# Recognition of an HxlR-type protein by a nanobody

The HTH hxlR-type domain-containing protein from Sphingomonadales poses a mixed chemical problem. Its helices set aromatic rings beside charged side chains, and an adjoining loop adds both greasy and polar groups. A binder must cover the nonpolar surface while compensating any polar group it takes out of water.

Target sequence: MKTYQPSRSPCPIGRAARVLGDRWVLLILREAFFGAERFEDFIEPLGINRAALTSRLAILQEAGLMVREPPEGKRARYMLTERAKALTPMYREMADWGAQHLFGEDEAPTDWATKVS

Starting nanobody: DVQLVESGGGLVQPGGSLRLSCAASGFYSIFAVMGWFRQAPGKEREFIGAINLFNGKAYYAISERGRFTISRDNSKNTLYLQMNSLRPEDTAVYYCAAITLISGPISEPENYDYWGQGTLVTVSS

Co-folded model of the target and the binder:
Amino acid sequence: MKTYQPSRSPCPIGRAARVLGDRWVLLILREAFFGAERFEDFIEPLGINRAALTSRLAILQEAGLMVREPPEGKRARYMLTERAKALTPMYREMADWGAQHLFGEDEAPTDWATKVS
Amino acid sequence: DVQLVESGGGLVQPGGSLRLSCAASGFYSIFAVMGWFRQAPGKEREFIGAINLFNGKAYYAISERGRFTISRDNSKNTLYLQMNSLRPEDTAVYYCAAITLISGPISEPENYDYWGQGTLVTVSS
């Protein structure tokens, strides 16, 4: 799915899923919430290829979740919009749910940004 | 249940130094930012500085440039505040705080999700 086509679903979850139902979109936004701004900031933590990142950043901009500054040229920063910042409660619930339900008895969530292993 | 516990406060002479620690425990989420605030009696909490835990960049209130240093020890989940050249006006309760997801200015206390109980620093002759 390379071009964002807004949903006309009467269900708010359906409309949200059209934009947020892509694994990379969710994880790119997570990295932005951790302070990623430049194109290269997203590559290493995610292991996403450059073409896939380019297409998702375009979708995020079309959906009004990120803006590119400057709009043209080199050294762009990709900044969260107010619409995207409104997603913080959802991300907190997602993290809590994942920690509670998707870790086995022998596992624990860790601060992935500060660990190599 | 996330807990932040500050330690290292106490009485110190003007011109002296003190190192505060903040131990984080009980969390399942990743913190994006950890920071230090202080509150003198009758005053509002004042931003001292913060560190982004993903890129290691530290940010300081302009008034504290050069005297205070924030650092961390990732193997211990501990944040440090090194305070040098202490003055009587540095007397306050010092608080550690954390942000899970950055959505606003890191200098604003209302954007911090977790707070420690505080540790008292008294600078007096």

Every structure here, and every verdict on binding, comes from computation rather than measurement. Numbering runs sequentially along each chain, not by an antibody scheme. Each round alters the best design so far, the baseline, and is compared with it.

## Round 1: I102V

With I102V, predicted affinity for the target worsens. In the binder's CDR3, Ile102 makes a backbone hydrogen bond to target Phe33 and rests against Phe34. Valine is one carbon smaller and may cover less surface, but the variant has no reliable pose to confirm this. The baseline stands.

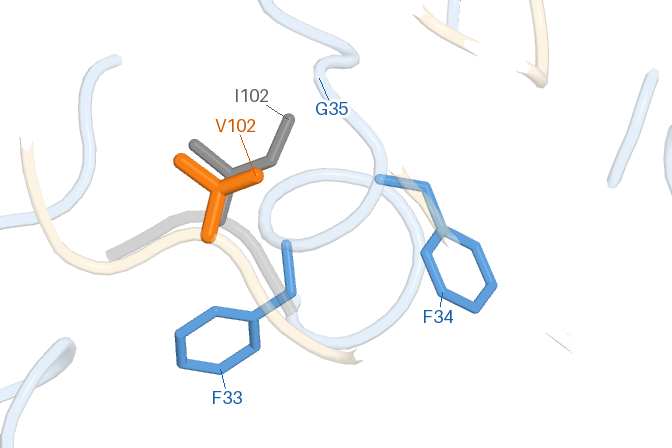
I102V laid onto the earlier pose near target Phe33, Phe34 and Gly35, with the old side chain gray, the new one orange and target residues blue. These views use one predicted model apiece and draw its polar contacts as dashes; the text goes by what most predictions agree on, which may be fewer bonds.

## Round 2: L53F

Here L53F is examined, and modelled binding is diminished by it. Leu53 in CDR2 only grazes target Asp111. The phenylalanine variant cannot be placed with confidence, so the contacts leave the loss unexplained. Leucine stays.

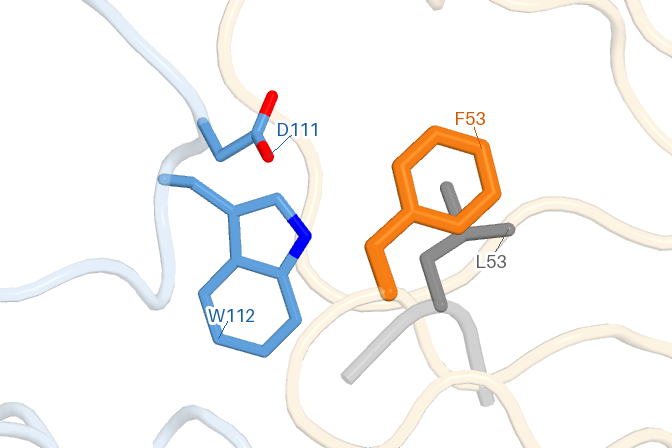
L53F beside target Asp111 and Trp112.

## Round 3: Y28I/T100F

For the Y28I/T100F variant, binding is predicted to improve. In CDR1, Tyr28 lies against target Ala99 and Pro109; Ile28 instead bonds to Pro109 backbone to backbone and touches Thr110 and Trp112. In CDR3, Thr100 hardly reaches target Phe34 and Arg92, whereas Phe100 covers Tyr91, Arg92 and Ala95, a helical surface plausibly suited to a broad ring.

The pose shifts, bringing binder Phe27 onto target Ala99 and Pro109, and binder Ser29 into a backbone bond with that proline. Neither swap can be credited alone, and both enter the baseline.

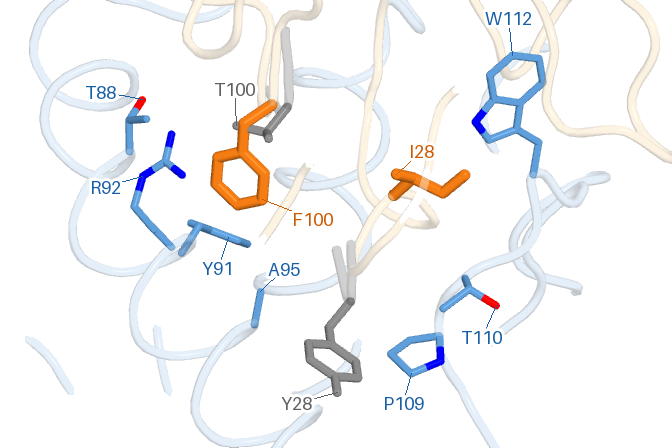
Y28I/T100F, with the old binder laid onto the new pose, near target Tyr91, Arg92, Ala95, Pro109 and Trp112.

## Round 4: F54L

Incorporating F54L is expected to reduce affinity. Phe54 in CDR2 leans on target Phe34 and Lys115, while leucine merely brushes Glu31 and Phe34. Framework Asn77 also loses its hydrogen bond to target Asp111. Poorer packing may explain the decline, and the swap is dropped.

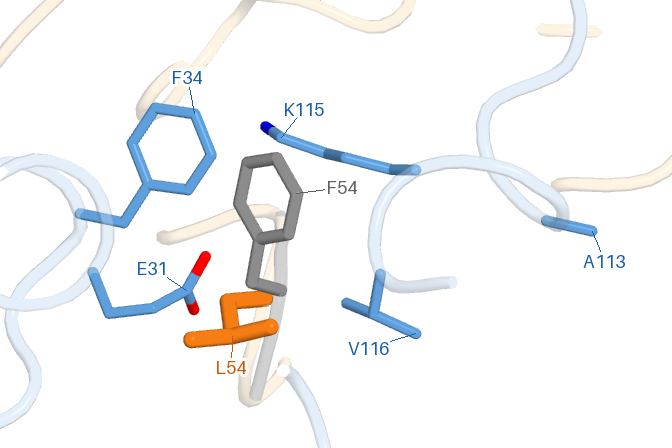
F54L among target Glu31, Phe34 and Lys115.

## Round 5: L53M/F100D

With L53M/F100D, computed affinity worsens sharply. In the baseline, binder Leu53 now meets target Trp112, and binder Phe100 covers its helical patch. The variant yields no dependable pose. Burying a carboxylate in place of a ring is probably costly, though the methionine may contribute. Neither is kept.

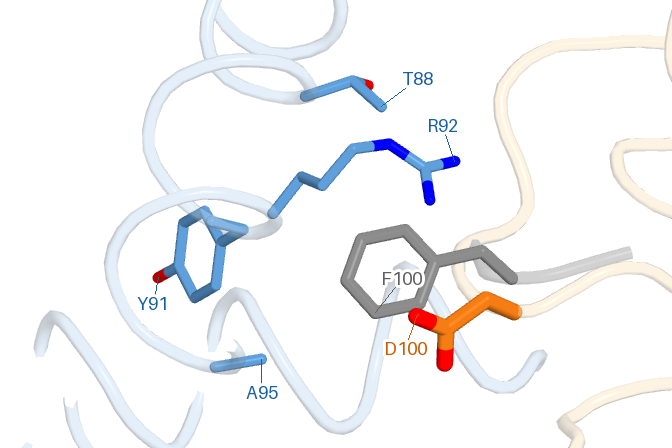
F100D laid onto the earlier pose near target Thr88, Tyr91, Arg92 and Ala95.

## Round 6: S103A

This round examines S103A, which enhances predicted binding. At this CDR3 position, serine and alanine both sit against target Lys85. Removing a hydroxyl may lower the cost of shedding water, although the contacts themselves show no difference. Ala103 joins the baseline.

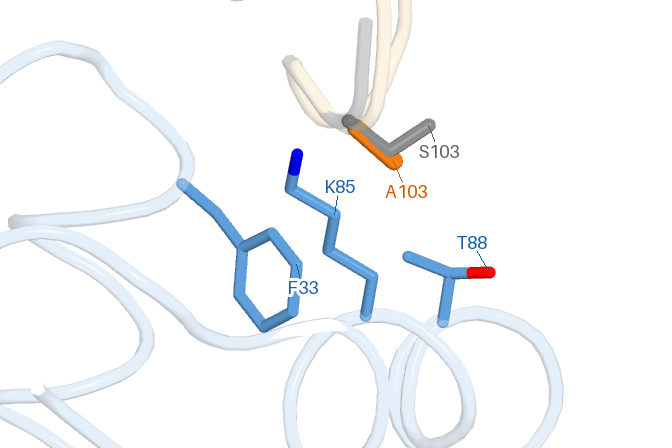
S103A beside target Phe33, Lys85 and Thr88.

## Round 7: I30M

For the I30M variant, modelled binding persists about unchanged. Ile30 in CDR1 skims target Phe34 and Ala95. The longer methionine settles against target Arg30 and Phe34, and binder Ala24 gains contact with target Trp112. The cost of ordering a flexible chain may offset the added packing. The baseline keeps isoleucine.

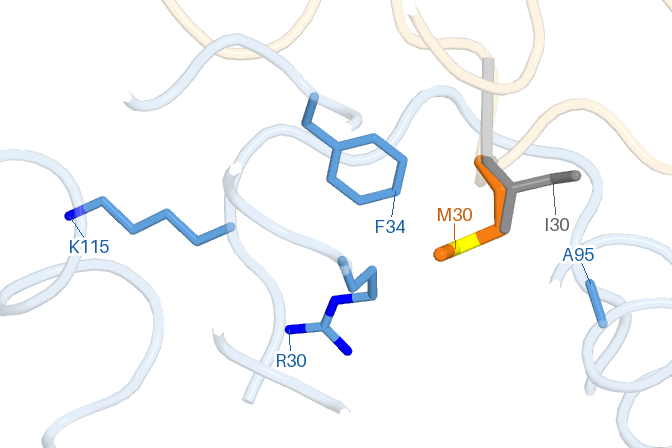
I30M among target Arg30, Phe34 and Ala95.

## Round 8: L101F

Incorporating L101F is predicted to reduce affinity greatly. Leu101 in CDR3 nestles among target Phe33, Phe34, Thr88 and Tyr91. In a shifted pose, phenylalanine lies instead against Ala95, Pro109, Thr110 and Asp111. Binder Phe54, Asn74 and Asn77 lose their respective contacts with target Lys115, Trp112 and Thr110. The ring probably fits the original pocket poorly, and leucine is retained.

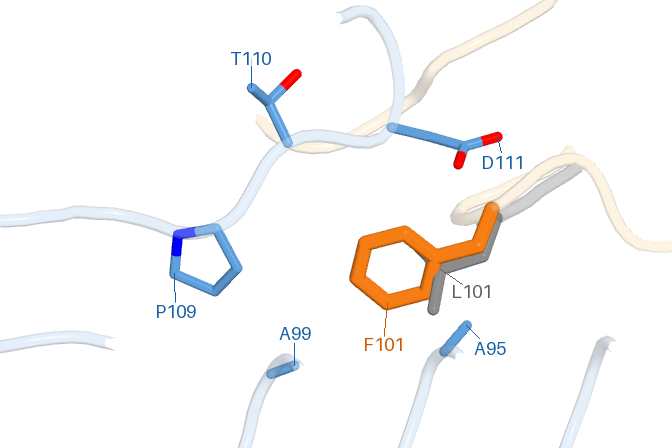
L101F, with the old binder laid onto the new pose, near target Ala95, Pro109, Thr110 and Asp111.

## Round 9: F54K

With F54K, predicted affinity improves. Binder Lys54 keeps the contact with target Phe34 but gives up the one with Lys115, while binder Ala24 reaches target Trp112. Lysine's methylenes may supply the packing that leucine lacked while its charge stays in water. Why it surpasses phenylalanine is unclear from the contacts. Lys54 is carried forward.

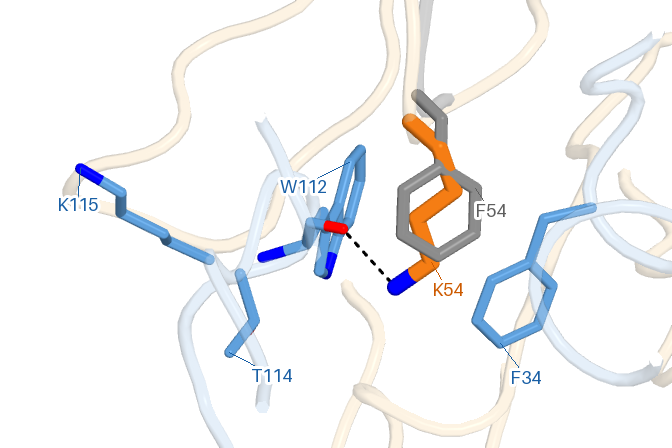
F54K near target Phe34, Trp112 and Lys115.

## Round 10: L101P

Here L101P is examined, and computed binding is severely diminished. No trustworthy pose emerges. Proline restricts the backbone and lacks leucine's reach, so it probably cannot fill the space among target Phe33, Phe34, Thr88 and Tyr91. The baseline is unchanged.

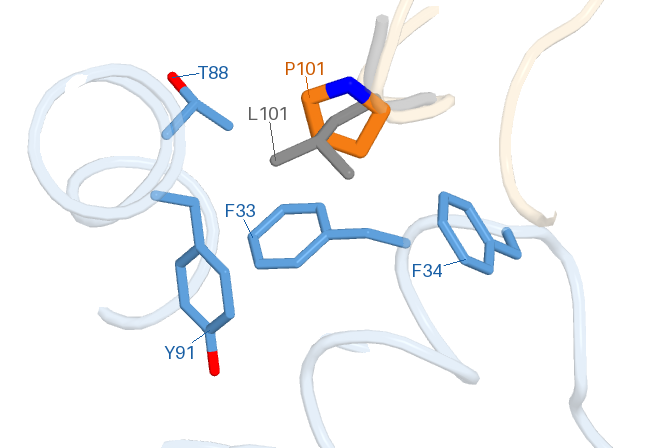
L101P laid onto the earlier pose among target Phe33, Phe34, Thr88 and Tyr91.

## Round 11: I28T/I30L

For the I28T/I30L variant, binding is expected to improve. CDR1 changes register along the target loop: the backbone bonds of binder residues 28 and 29 move from target Pro109 to Thr110. Thr28 trades isoleucine's packing for a hydrogen bond to the backbone of target Trp112, and binder Ser29 adds a further bond to Thr110.

Binder Leu30 rests on target Ala95, which isoleucine only grazed, while binder Ala24 leaves Trp112. The polar network plausibly helps, but this round cannot separate the swaps. Both are adopted.

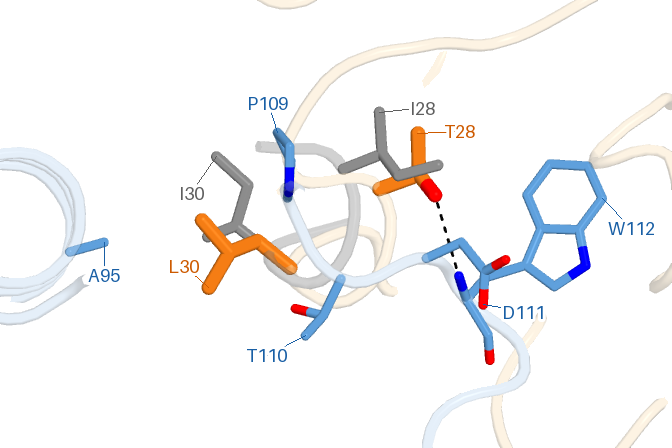
I28T/I30L along target Ala95, Pro109, Thr110 and Trp112.

## Round 12: I102Y

Incorporating I102Y is predicted to cut affinity steeply. Binder Tyr102 preserves isoleucine's backbone bond to target Phe33 and adds packing against Phe33 and Gly35. These contacts do not account for the loss, though the bulky ring may strain CDR3. Isoleucine remains.

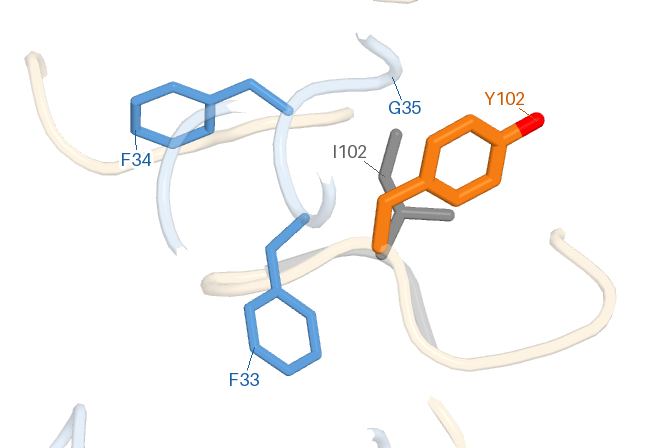
I102Y beside target Phe33, Phe34 and Gly35.

## Round 13: T28I

With T28I, modelled affinity worsens. Isoleucine touches target Trp112 but lacks threonine's bonds to the Thr110 and Trp112 backbone. Binder Ser29 loses hydrogen bonds to Thr110 too, and binder Phe27 exchanges target Phe103 for Ala95. Because Leu30 stays in the binder, this reversal isolates position 28 and suggests that its hydroxyl helps organize the loop pairing. Thr28 is kept.

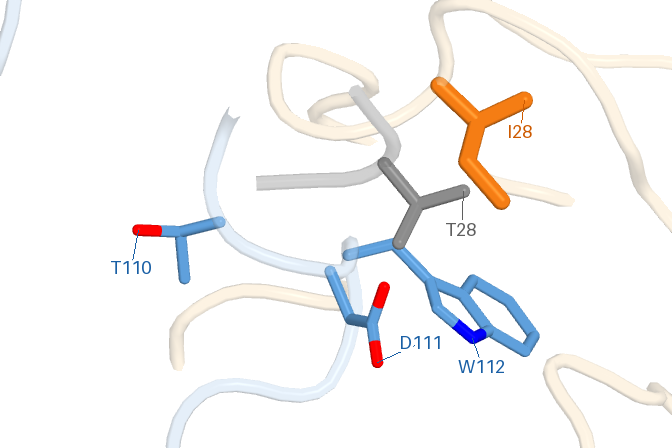
T28I against target Thr110, Asp111 and Trp112.

## Round 14: F100M

This round examines F100M, which greatly diminishes predicted binding. Binder Phe100 spans target Tyr91, Arg92 and Ala95, whereas the methionine variant cannot be positioned reliably. Both residues are nonpolar, so the ring's flat, rigid shape probably matters. Phenylalanine stays.

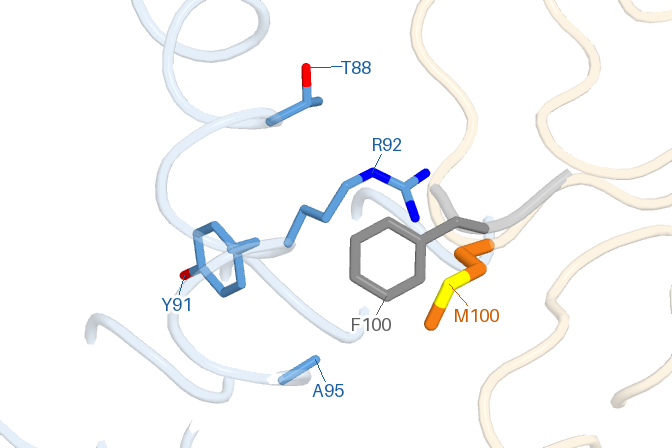
F100M laid onto the earlier pose near target Tyr91, Arg92 and Ala95.

## Round 15: I102V

For I102V on the present baseline, computed binding again deteriorates. Both binder residues make the same backbone bond to target Phe33, so the contacts offer no explanation. The swap is set aside.

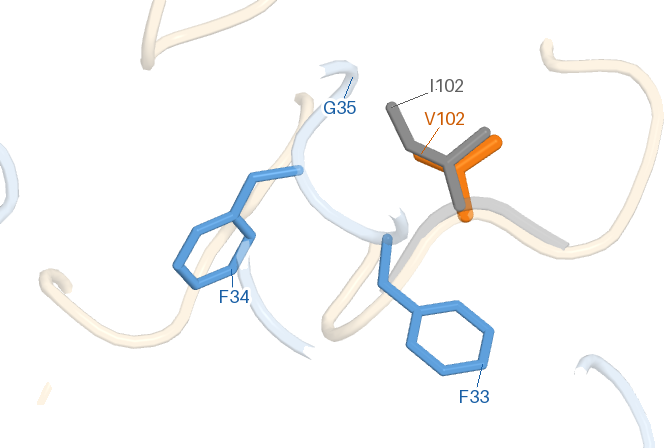
I102V beside target Phe33, Phe34 and Gly35.

## Round 16: L101M/D113E

Incorporating L101M/D113E is expected to reduce affinity sharply. In CDR3, Met101 keeps leucine's partners and adds target Arg30, while Glu113 preserves aspartate's salt bridge to target Arg92. Farther away, binder Thr28 loses its bonds to the target backbone and bonds to the Trp112 side chain instead, and binder Phe27 leaves target Phe103. Either longer side chain might nudge CDR1 out of place. Neither is retained.

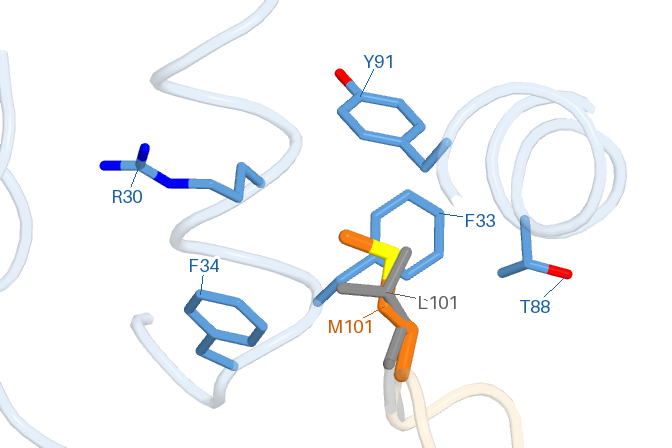
L101M among target Arg30, Phe33, Phe34, Thr88 and Tyr91.

## Round 17: S29T/D113Q

With S29T/D113Q, predicted affinity worsens greatly. Binder Thr29 touches target Thr110 without serine's hydrogen bonds, and neutral Gln113 meets target Arg92 without a salt bridge. Binder Thr28 loses its bonds to the target backbone, and binder Leu101 parts from target Phe34. New contacts from binder Ala24, Thr28 and Asn77 to target Trp112 apparently cannot compensate. Either swap could be responsible, and both are dropped.

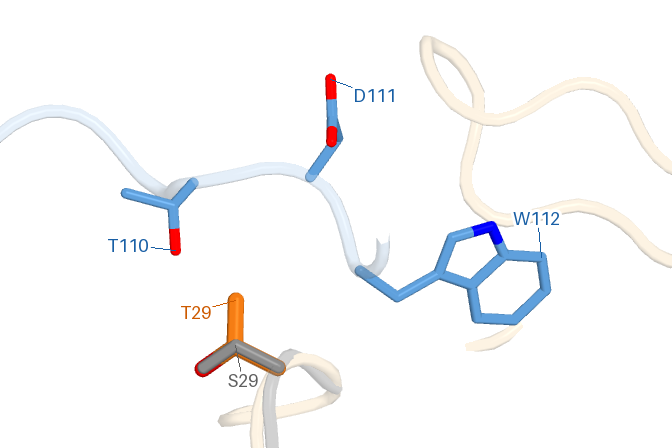
S29T beside target Thr110, Asp111 and Trp112.

## The resulting design: Y28T/I30L/F54K/T100F/S103A

The baseline set in round 11 ranks highest, with a confidently modelled interface and far better predicted binding than the start.

Final nanobody: DVQLVESGGGLVQPGGSLRLSCAASGFTSLFAVMGWFRQAPGKEREFIGAINLKNGKAYYAISERGRFTISRDNSKNTLYLQMNSLRPEDTAVYYCAAIFLIAGPISEPENYDYWGQGTLVTVSS

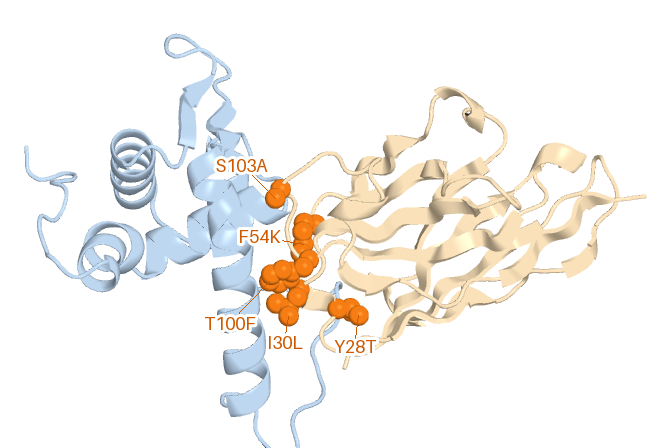
The whole final complex, with the target pale blue, the binder pale orange and side chains that differ from the start as orange spheres.

## What this target wants from a binder

On the target's helices, the predictions favor closely fitted nonpolar side chains from CDR3: an aromatic ring at 100 over Tyr91, Arg92 and Ala95, and leucine at 101 among Phe33, Phe34, Thr88 and Tyr91. They prefer isoleucine at binder position 102 and alanine at 103. Binder Asp113 pairs with target Arg92 and is prudent to keep, although it is never varied alone.

Along the target's loop, they favor small hydroxyl residues, with binder Thr28 and Ser29 bonding to the stretch from Thr110 to Trp112. Of the two, only Thr28 is tested separately. Binder position 30 appears tolerant of different nonpolar chains, while CDR2 fares best with Leu53 against target Trp112 and Lys54 against target Phe34.

The predictions disfavor losing the ring at binder position 100, phenylalanine or proline at 101, valine or tyrosine at 102, and changes that loosen CDR1's backbone pairing. Added contacts alone are no assurance of better predicted binding.